The target is thiamine phosphate synthase from Aquirufa.

Target sequence: MRKEMLGGIYLILDITMDKVELLNKLNEIIQEEIAAVQIWDNFQLDDTKLELIQEIIQMCHQNGIPVLINNQWELLGLTQLDGVHWDKIPADIQKIQQACSQDILWGITSNNDLSVVQEAKKNGFDYISFCSMFPSSTANSCDLVRFDVVQAASEMTSIPIYLAGGIKPENLDLLNELPYTGIALVSGIMSSDQPREAIKKYQLNIKK

Starting minibinder sequence: MRRRRGYSPEQEEKLILLLSWAQLSIANILKDAKSEEEYEELVEIQLRFLRKMLRKVFSEEEAEELFREFKEEVERAR

Folding the sequences together gives this model.
């Protein structure tokens, strides 16, 4: 049975973070309404990481939250992951999709190139994420996504849209005119000593 | 663009964000636009969004002044 992404907060996890800290914070956060969790592919797979991934999945599934892997689709065969988020759609995406359960969620990062939106539509992707909406101190933000590109994408397709990059509770209302289903976050919640309060601040500022 | 005396810390932070956003957005358009006409069209769209966002942060009078100053800077640079 395919898990559904409810919109709102899409949390991206850096699993190179201290394991005890990560799991404690995740346990607080999954008590809130979370669209999905994505495991960022900045790690080297070993038995310890695989065990951590499986524990993250178990925690999230107990709360009805889908868990996706960034890029490393082969992990679908070793785990109960619910989907894959691609930074770039691979040339053989249709072969990959044919090798996978029809229950798998497919997501893609987009930028100012609307051909990415067309590829997502052609291949039946479940959501599109636009990154980056605002400049960020943790990344070079020279490749900002234009707001009119997000609007054009929403006119081309009904695929749900997530916004990412430089988003904070205090600037989120600046995005209210854009047609988004949710926002994707890496550090704004998981870096907080009070992650549940941090997520509530974002939730209060998300448009309906 | 210059910070205005009397802005709250939140207003100052948002102003810096919005000016950085606008400057970087226009720089990206200059890099990627295929013609002078496309550049001008896309920049006008970004200026429209900047104006709207400034009005959410500042009074109408102050937002219009900040927008005018930024627009003049963009026009001088081109």
């Amino acid at each position: 049975m395919r898990k559904e992404m409810l919109g709102g907060i899409y949390l991206i996890l850096d699993i190179t973070m201290d394991k005890v800290e990560l799991l404690n914070k995740l346990n607080e956060i999954i008590q809130e309404e979370i669209a999905a969790v994505q495991i960022w592919d900045n790690f080297q797979l070993d038995d310890t990481k695989l065990e951590l991934i499986q524990e993250i999945i178990q925690m999230c599934h107990q709360n009805g939250i889908p868990v996706l892997i960034n890029n490393q689709w082969e992990l679908l065969g070793l785990t109960q992951l619910d989907g894959v988020h691609w930074d770039k759609i691979p040339a053989d995406i249709q072969k990959i999709q044919q090798a996978c359960s029809q229950d798998i969620l497919w997501g893609i990062t987009s930028n100012n190139d609307l051909s990415v939106v067309q590829e997502a539509k052609k291949n039946g992707f479940d959501y599109i994420s636009f990154c980056s909406m605002f400049p960020s101190s943790t990344a070079n933000s020279c490749d900002l996504v234009r707001f009119d590109v997000v609007q054009a994408a929403s006119e081309m397709t009904s695929i749900p849209i997530y916004l990412a990059g430089g988003i904070k509770p205090e600037n989120l209302d600046l995005l209210n005119e854009l047609p988004y289903t949710g926002i994707a976050l890496v550090s704004g919640i998981m870096s907080s000593d009070q992650p549940r309060e941090a997520i509530k601040k974002y939730q209060l500022n998300i448009k309906k | 663009m210059r910070r205005r005396r009397g802005y709250s810390p939140e207003q100052e932070e948002k102003l810096i964000l919005l000016l950085s956003w606008a400057q970087l957005s226009i720089a990206n358009i200059l890099k990627d636009a295929k013609s002078e006409e496309e550049y001008e069209e896309l920049v006008e769209i970004q200026l429209r969004f900047l104006r709207k966002m400034l009005r959410k942060v500042f009074s109408e009078e102050e937002a219009e002044e900040l927008f005018r100053e930024f627009k003049e800077e963009v026009e001088r640079a081109r």

The structures and binding effects described here, however plausible, are computed and have not been measured.

The first mutant changes the binder's Leu24 to Tyr, in helix 1, where the leucine rests against the target's Pro135 and Leu144. Computationally, it binds unfavorably compared with the starting design, which remains the incumbent, or best design so far. The tyrosine keeps Leu144 and hydrogen bonds to the target's Asp143, but leaves Pro135. Contacts shift elsewhere too, and the binder's Lys31 loses its salt bridge to Asp143. A compact aliphatic side chain probably fits this nonpolar patch better than a long ring with a polar tip.

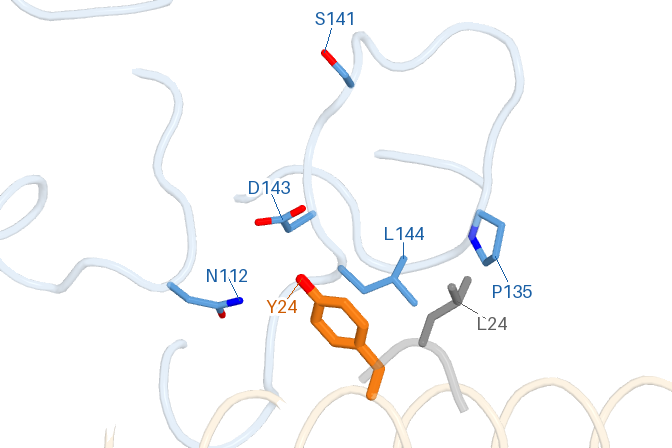
Leu24 to Tyr near the target's Pro135, Asp143 and Leu144, with the old side chain gray, the new one orange and target residues blue. These views use one predicted model apiece and draw its polar contacts as dashes; the text goes by what most predictions agree on, which may be fewer bonds.

The next mutant combines Leu17 to Glu with Lys56 to Asn. Leu17, in helix 1, lies against the target's Phe134 and Asn171, while Lys56, in helix 2, only grazes its Asp173, Asn176 and Glu177. Predicted binding deteriorates sharply versus the incumbent, and the binder cannot be placed reliably. Forcing a carboxylate against a phenyl ring is a plausible cause, though the two mutations cannot be separated.

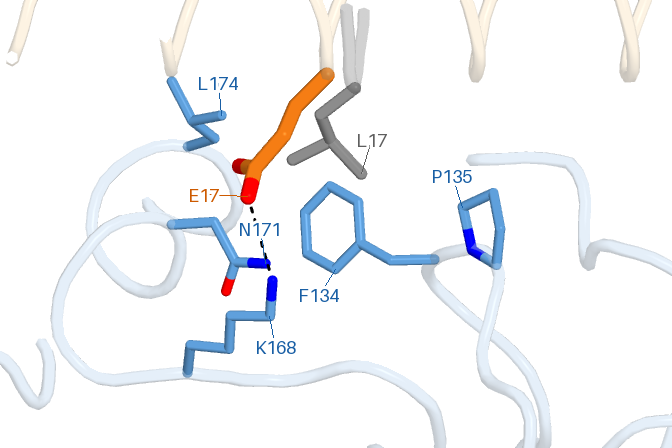
Leu17 to Glu, with the target's Phe134, Pro135 and Asn171.

Now consider Trp21 to Tyr, at a helix 1 position that contacts the target's Phe147. Benchmarked against the incumbent, this variant ranks far lower for predicted binding and has no dependable pose. Since tyrosine is also aromatic, the site seems to need more than a ring, perhaps the broad nonpolar face of the indole.

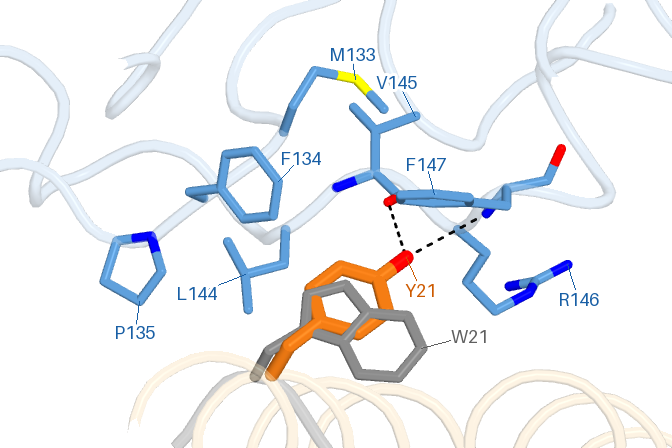
Trp21 to Tyr among the target's Phe134, Leu144 and Phe147.

Leu42 to Tyr is then paired with Lys56 to Asn. Both sit in helix 2, with Leu42 against the target's Arg146 and Lys56 at the margin of the interface. The mutant is expected to bind less avidly than the incumbent. Its position on the target is uncertain, so contacts offer no explanation, and either mutation could be responsible.

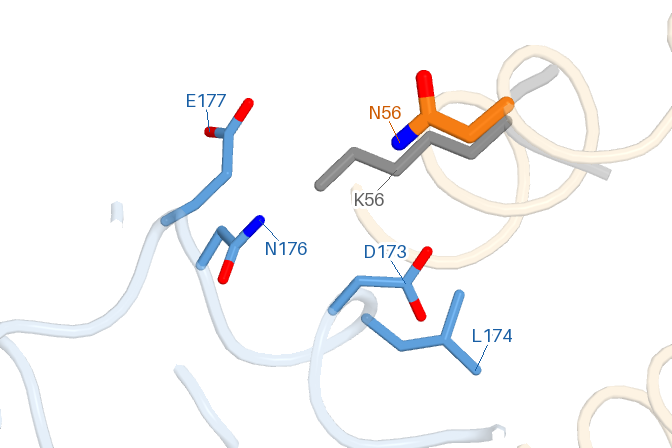
Lys56 to Asn beside the target's Asp173, Asn176 and Glu177.

Two helix 1 mutations follow, Glu13 to Gln and Asn28 to Asp. Glu13 has no persistent partner, whereas Asn28 touches the target's Asp143. In the computation, this binder compares very unfavorably with the incumbent and finds no convincing placement. A new negative charge beside Asp143 could be repulsive, although Gln13 may also contribute.

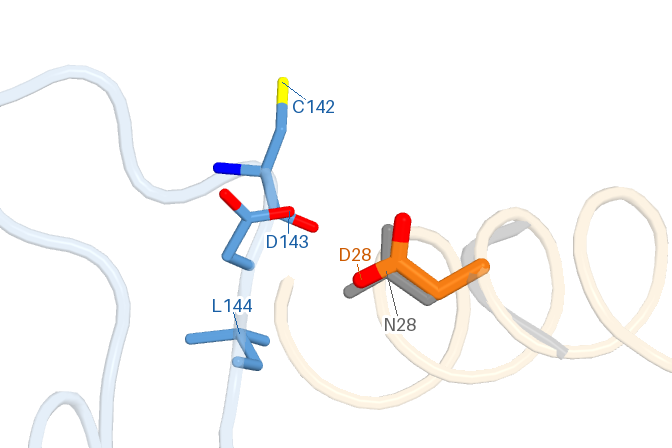
Asn28 to Asp, laid onto the earlier design's pose, near the target's Cys142, Asp143 and Leu144.

Another mutant takes Asn28 to Met and Gln46 to Tyr. Asn28 again starts against Asp143, and Gln46, in helix 2, contacts the target's Arg146 and hydrogen bonds to its Asp148. Modelled binding falls steeply versus the incumbent, with no trustworthy pose. Both mutations put bulkier, less polar groups against a charged surface, which may suit it poorly, but their shares are unknown.

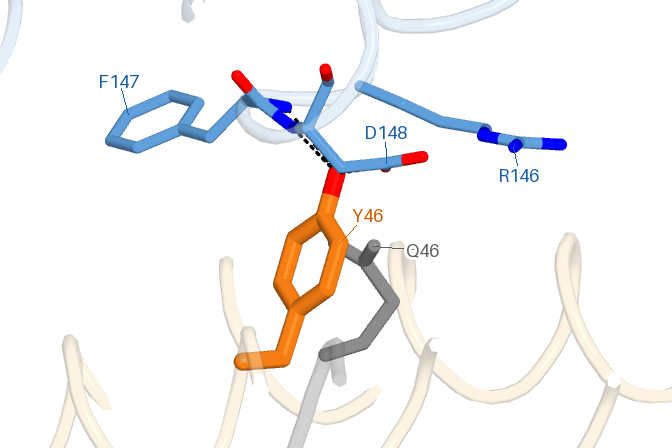
Gln46 to Tyr, with the target's Arg146, Phe147 and Asp148.

Val57 to Gly removes a helix 2 side chain that just brushes the target's Leu174. Set against the incumbent, the variant ranks lower for predicted binding. Gly57 makes no lasting contact, and the binder's Lys31 loses its salt bridge to Asp143. Glycine may loosen the helix or leave a gap in the binder's own packing.

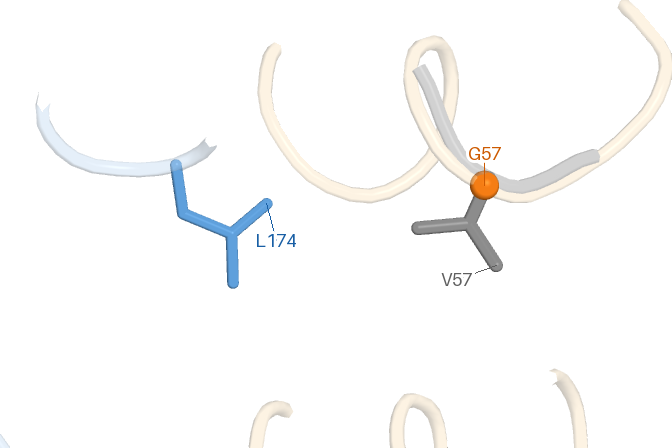
Val57 to Gly near the target's Leu174.

Ser20 to Glu alters a helix 1 residue that scarcely reaches the target's Pro135. The mutant is predicted to bind far more avidly than the incumbent, and it takes over that role. Glu20 now lies against Pro135, suggesting that its longer chain covers surface that serine cannot reach. Glutamate also favors helices more than serine does. The bridge from the binder's Lys31 to Asp143 disappears here too, so it seems dispensable.

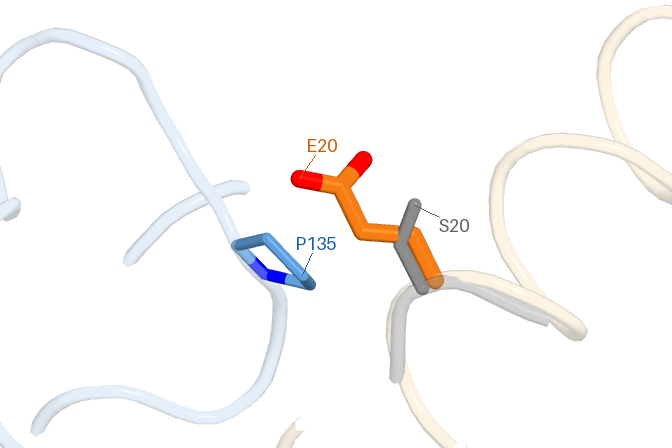
Ser20 to Glu beside the target's Pro135.

With Glu20 in place, Glu13 to Lys is combined with Trp21 to Tyr. In the incumbent, Glu13 sits close to the like-charged Glu170 of the target, and Trp21 meets its Phe147. Computationally, the mutant binds much less favorably than the incumbent, and its pose is unresolved. Reversing the charge should ease repulsion, but any benefit is probably swamped by Tyr21, which is already costly on its own.

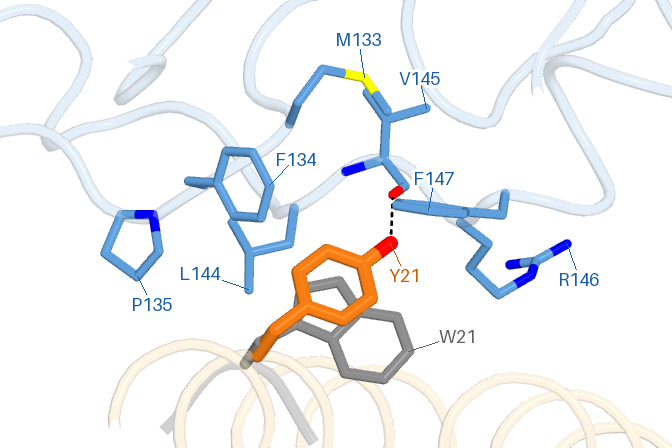
Trp21 to Tyr, with the target's Phe134, Leu144 and Phe147.

Asn28 to Asp returns, now with Lys31 to Leu. At this stage Asn28 only skims the target's Asp143 and Leu144, and Lys31, further along helix 1, has no regular partner. Predicted binding worsens greatly versus the incumbent. Asp28 makes glancing contact with the target's Asn112 and Arg146, while Leu31 engages nothing consistently. These faint contacts do not explain so large a drop, though both mutations make the binder more negative near Asp143.

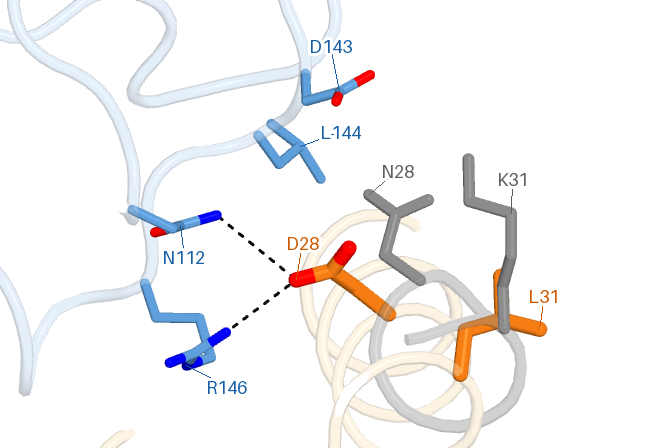
Asn28 to Asp and Lys31 to Leu, with the target's Asn112, Asp143, Leu144 and Arg146.

Trp21 to Asn revisits the binder's contact with the target's Phe147. Benchmarked against the incumbent, it ranks far lower in the prediction and yields no credible placement. A small amide and a smaller aromatic ring both fall well short here, which suggests that tryptophan's size and nonpolar surface anchor the interface.

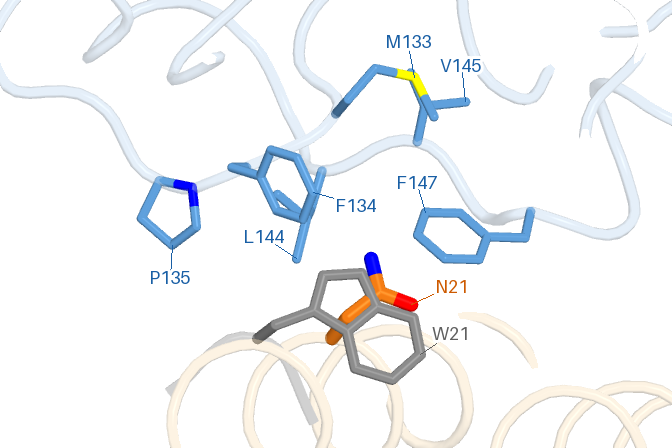
Trp21 to Asn among the target's Phe134, Leu144 and Phe147.

Next come Lys14 to Arg and Ile29 to Val, both in helix 1. Lys14 forms a salt bridge with the target's Asp173, and Ile29 leans on its Arg146. This mutant is expected to bind more avidly than the incumbent and replaces it. Both new residues keep those contacts. Elsewhere in the binder, Asp32 gains a salt bridge to Arg146, Asn28 settles against that arginine as Leu42 leaves it, Leu17 reaches Pro135, and Glu13 no longer crowds Glu170. A subtle reseating of the helix may explain the gain, which cannot be assigned to either mutation alone.

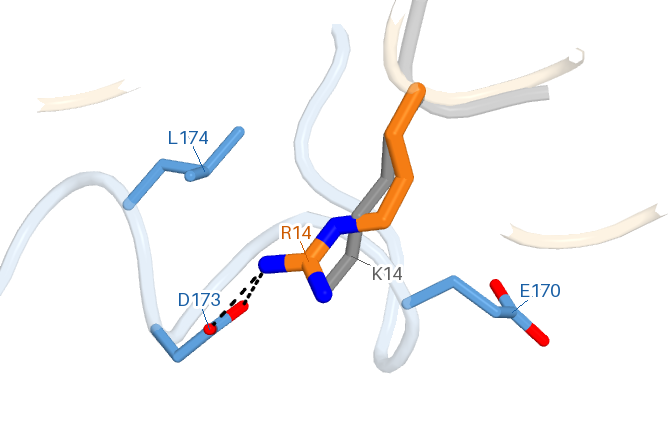
Lys14 to Arg near the target's Glu170, Asp173 and Leu174.

From this design, a mutant takes Arg14 to Tyr and Phe49 to Met. Arg14 holds the bridge to Asp173, and Phe49, in helix 2, lies across the target's Phe147, Asp148 and Gln151. In the calculation, it compares very poorly with the incumbent, and no reliable binding mode emerges. It gives up a positive charge and a rigid aromatic surface together, and either loss could account for the result.

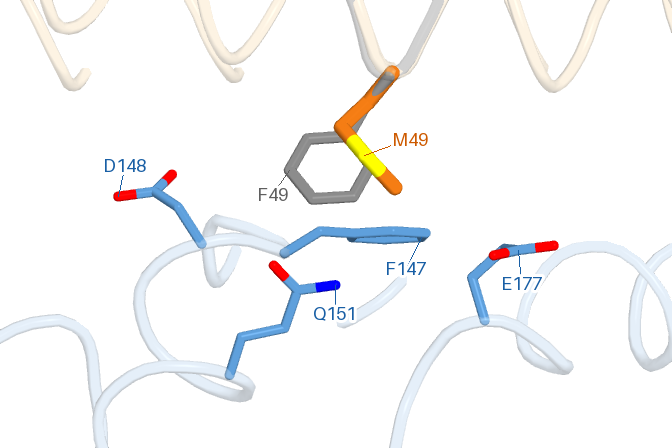
Phe49 to Met, with the target's Phe147, Asp148, Gln151 and Glu177.

Arg48 to Gly strips a helix 2 side chain that has no consistent contact with the target. Predicted binding holds roughly steady versus the incumbent, which is retained. Gly48 is likewise unengaged. The contrast with position 57 suggests that the cost of glycine depends on what the old side chain was doing.

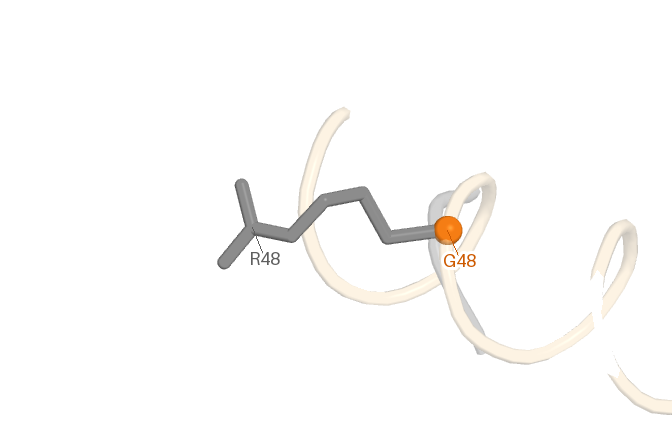
Arg48 to Gly, with no target residue close enough to be drawn.

Also in helix 2, Ile45 to Phe is paired with Lys52 to Asn. Ile45 touches the target's Asp148, and Lys52 forms a salt bridge with its Glu177. Against the incumbent, the variant ranks lower for computed binding. Phe45 still meets Asp148, while Asn52 touches Glu177 and hydrogen bonds to it. Trading a charge pair for a neutral hydrogen bond may be the cost, although the bulkier Phe45 could share the blame.

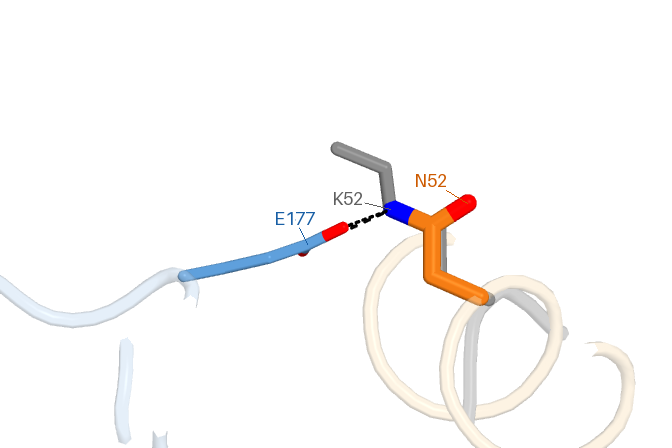
Lys52 to Asn beside the target's Glu177.

Gln46 to Glu is tested with Lys56 to Ile. In the incumbent, Gln46 hydrogen bonds to the target's Asp148, while Lys56 hydrogen bonds to the backbone of its Asp173 and rests on Leu174. The mutant is predicted to bind more avidly than the incumbent, and both mutations are kept. Glu46 lies against Arg146 and Asp148 and hydrogen bonds to the backbone of Phe147 and Asp148, while Ile56 contacts Asp173 and Leu174. The binder's Leu18 gains contact with Leu174, and its Phe49 shifts from Asp148 toward Glu177 and Leu178. Backbone hydrogen bonds and added nonpolar packing plausibly outweigh the repulsion between Glu46 and Asp148, but neither mutation is tested alone.

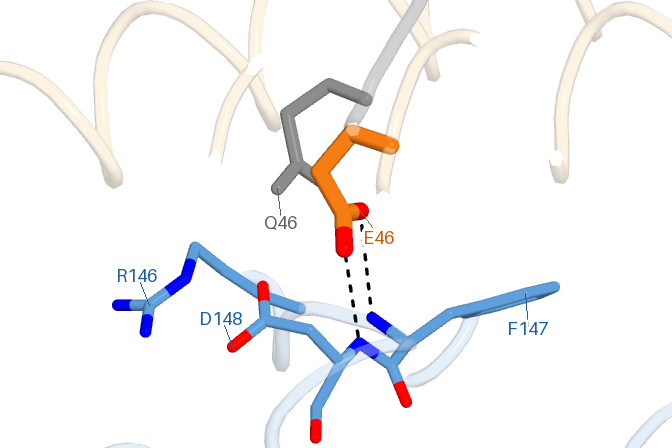
Gln46 to Glu, with the target's Arg146, Phe147 and Asp148.

This is the best design overall, with a confidently modelled interface and predicted binding far better than at the start. It carries Lys14 to Arg, Ser20 to Glu, Ile29 to Val, Gln46 to Glu and Lys56 to Ile.

Final sequence: MRRRRGYSPEQEERLILLLEWAQLSIANVLKDAKSEEEYEELVEIELRFLRKMLRIVFSEEEAEELFREFKEEVERAR

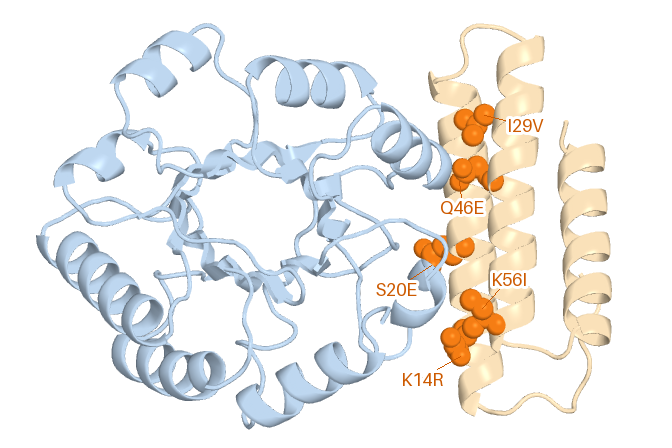
The whole final complex, with the target pale blue, the binder pale orange and side chains that differ from the start as orange spheres.

For this target, the predictions favor a nonpolar center anchored by the binder's Trp21, which meets the target's Phe134, Leu144 and Phe147. Leucines at binder positions 17 and 24 and the long side chain of Glu20 cover the area around Pro135. Leu18, Phe49, Met53 and Ile56 extend the binder's nonpolar face over Phe147, Leu174 and Leu178.

Around that center, the predictions favor complementary polar groups, though the evidence comes from paired mutations and modelled contacts. Positive residues at binder positions 14 and 52 face Asp173 and Glu177, the binder's Asp32 pairs with Arg146, and a carboxylate at 46 accepts hydrogen bonds from the target's backbone. The clearest things to avoid are a smaller residue at 21, tyrosine at 24 and glycine at 57. Replacing Asn28, charging position 17 and removing the positive charge at 14 or 52 also look unfavorable, but each is seen only alongside another mutation.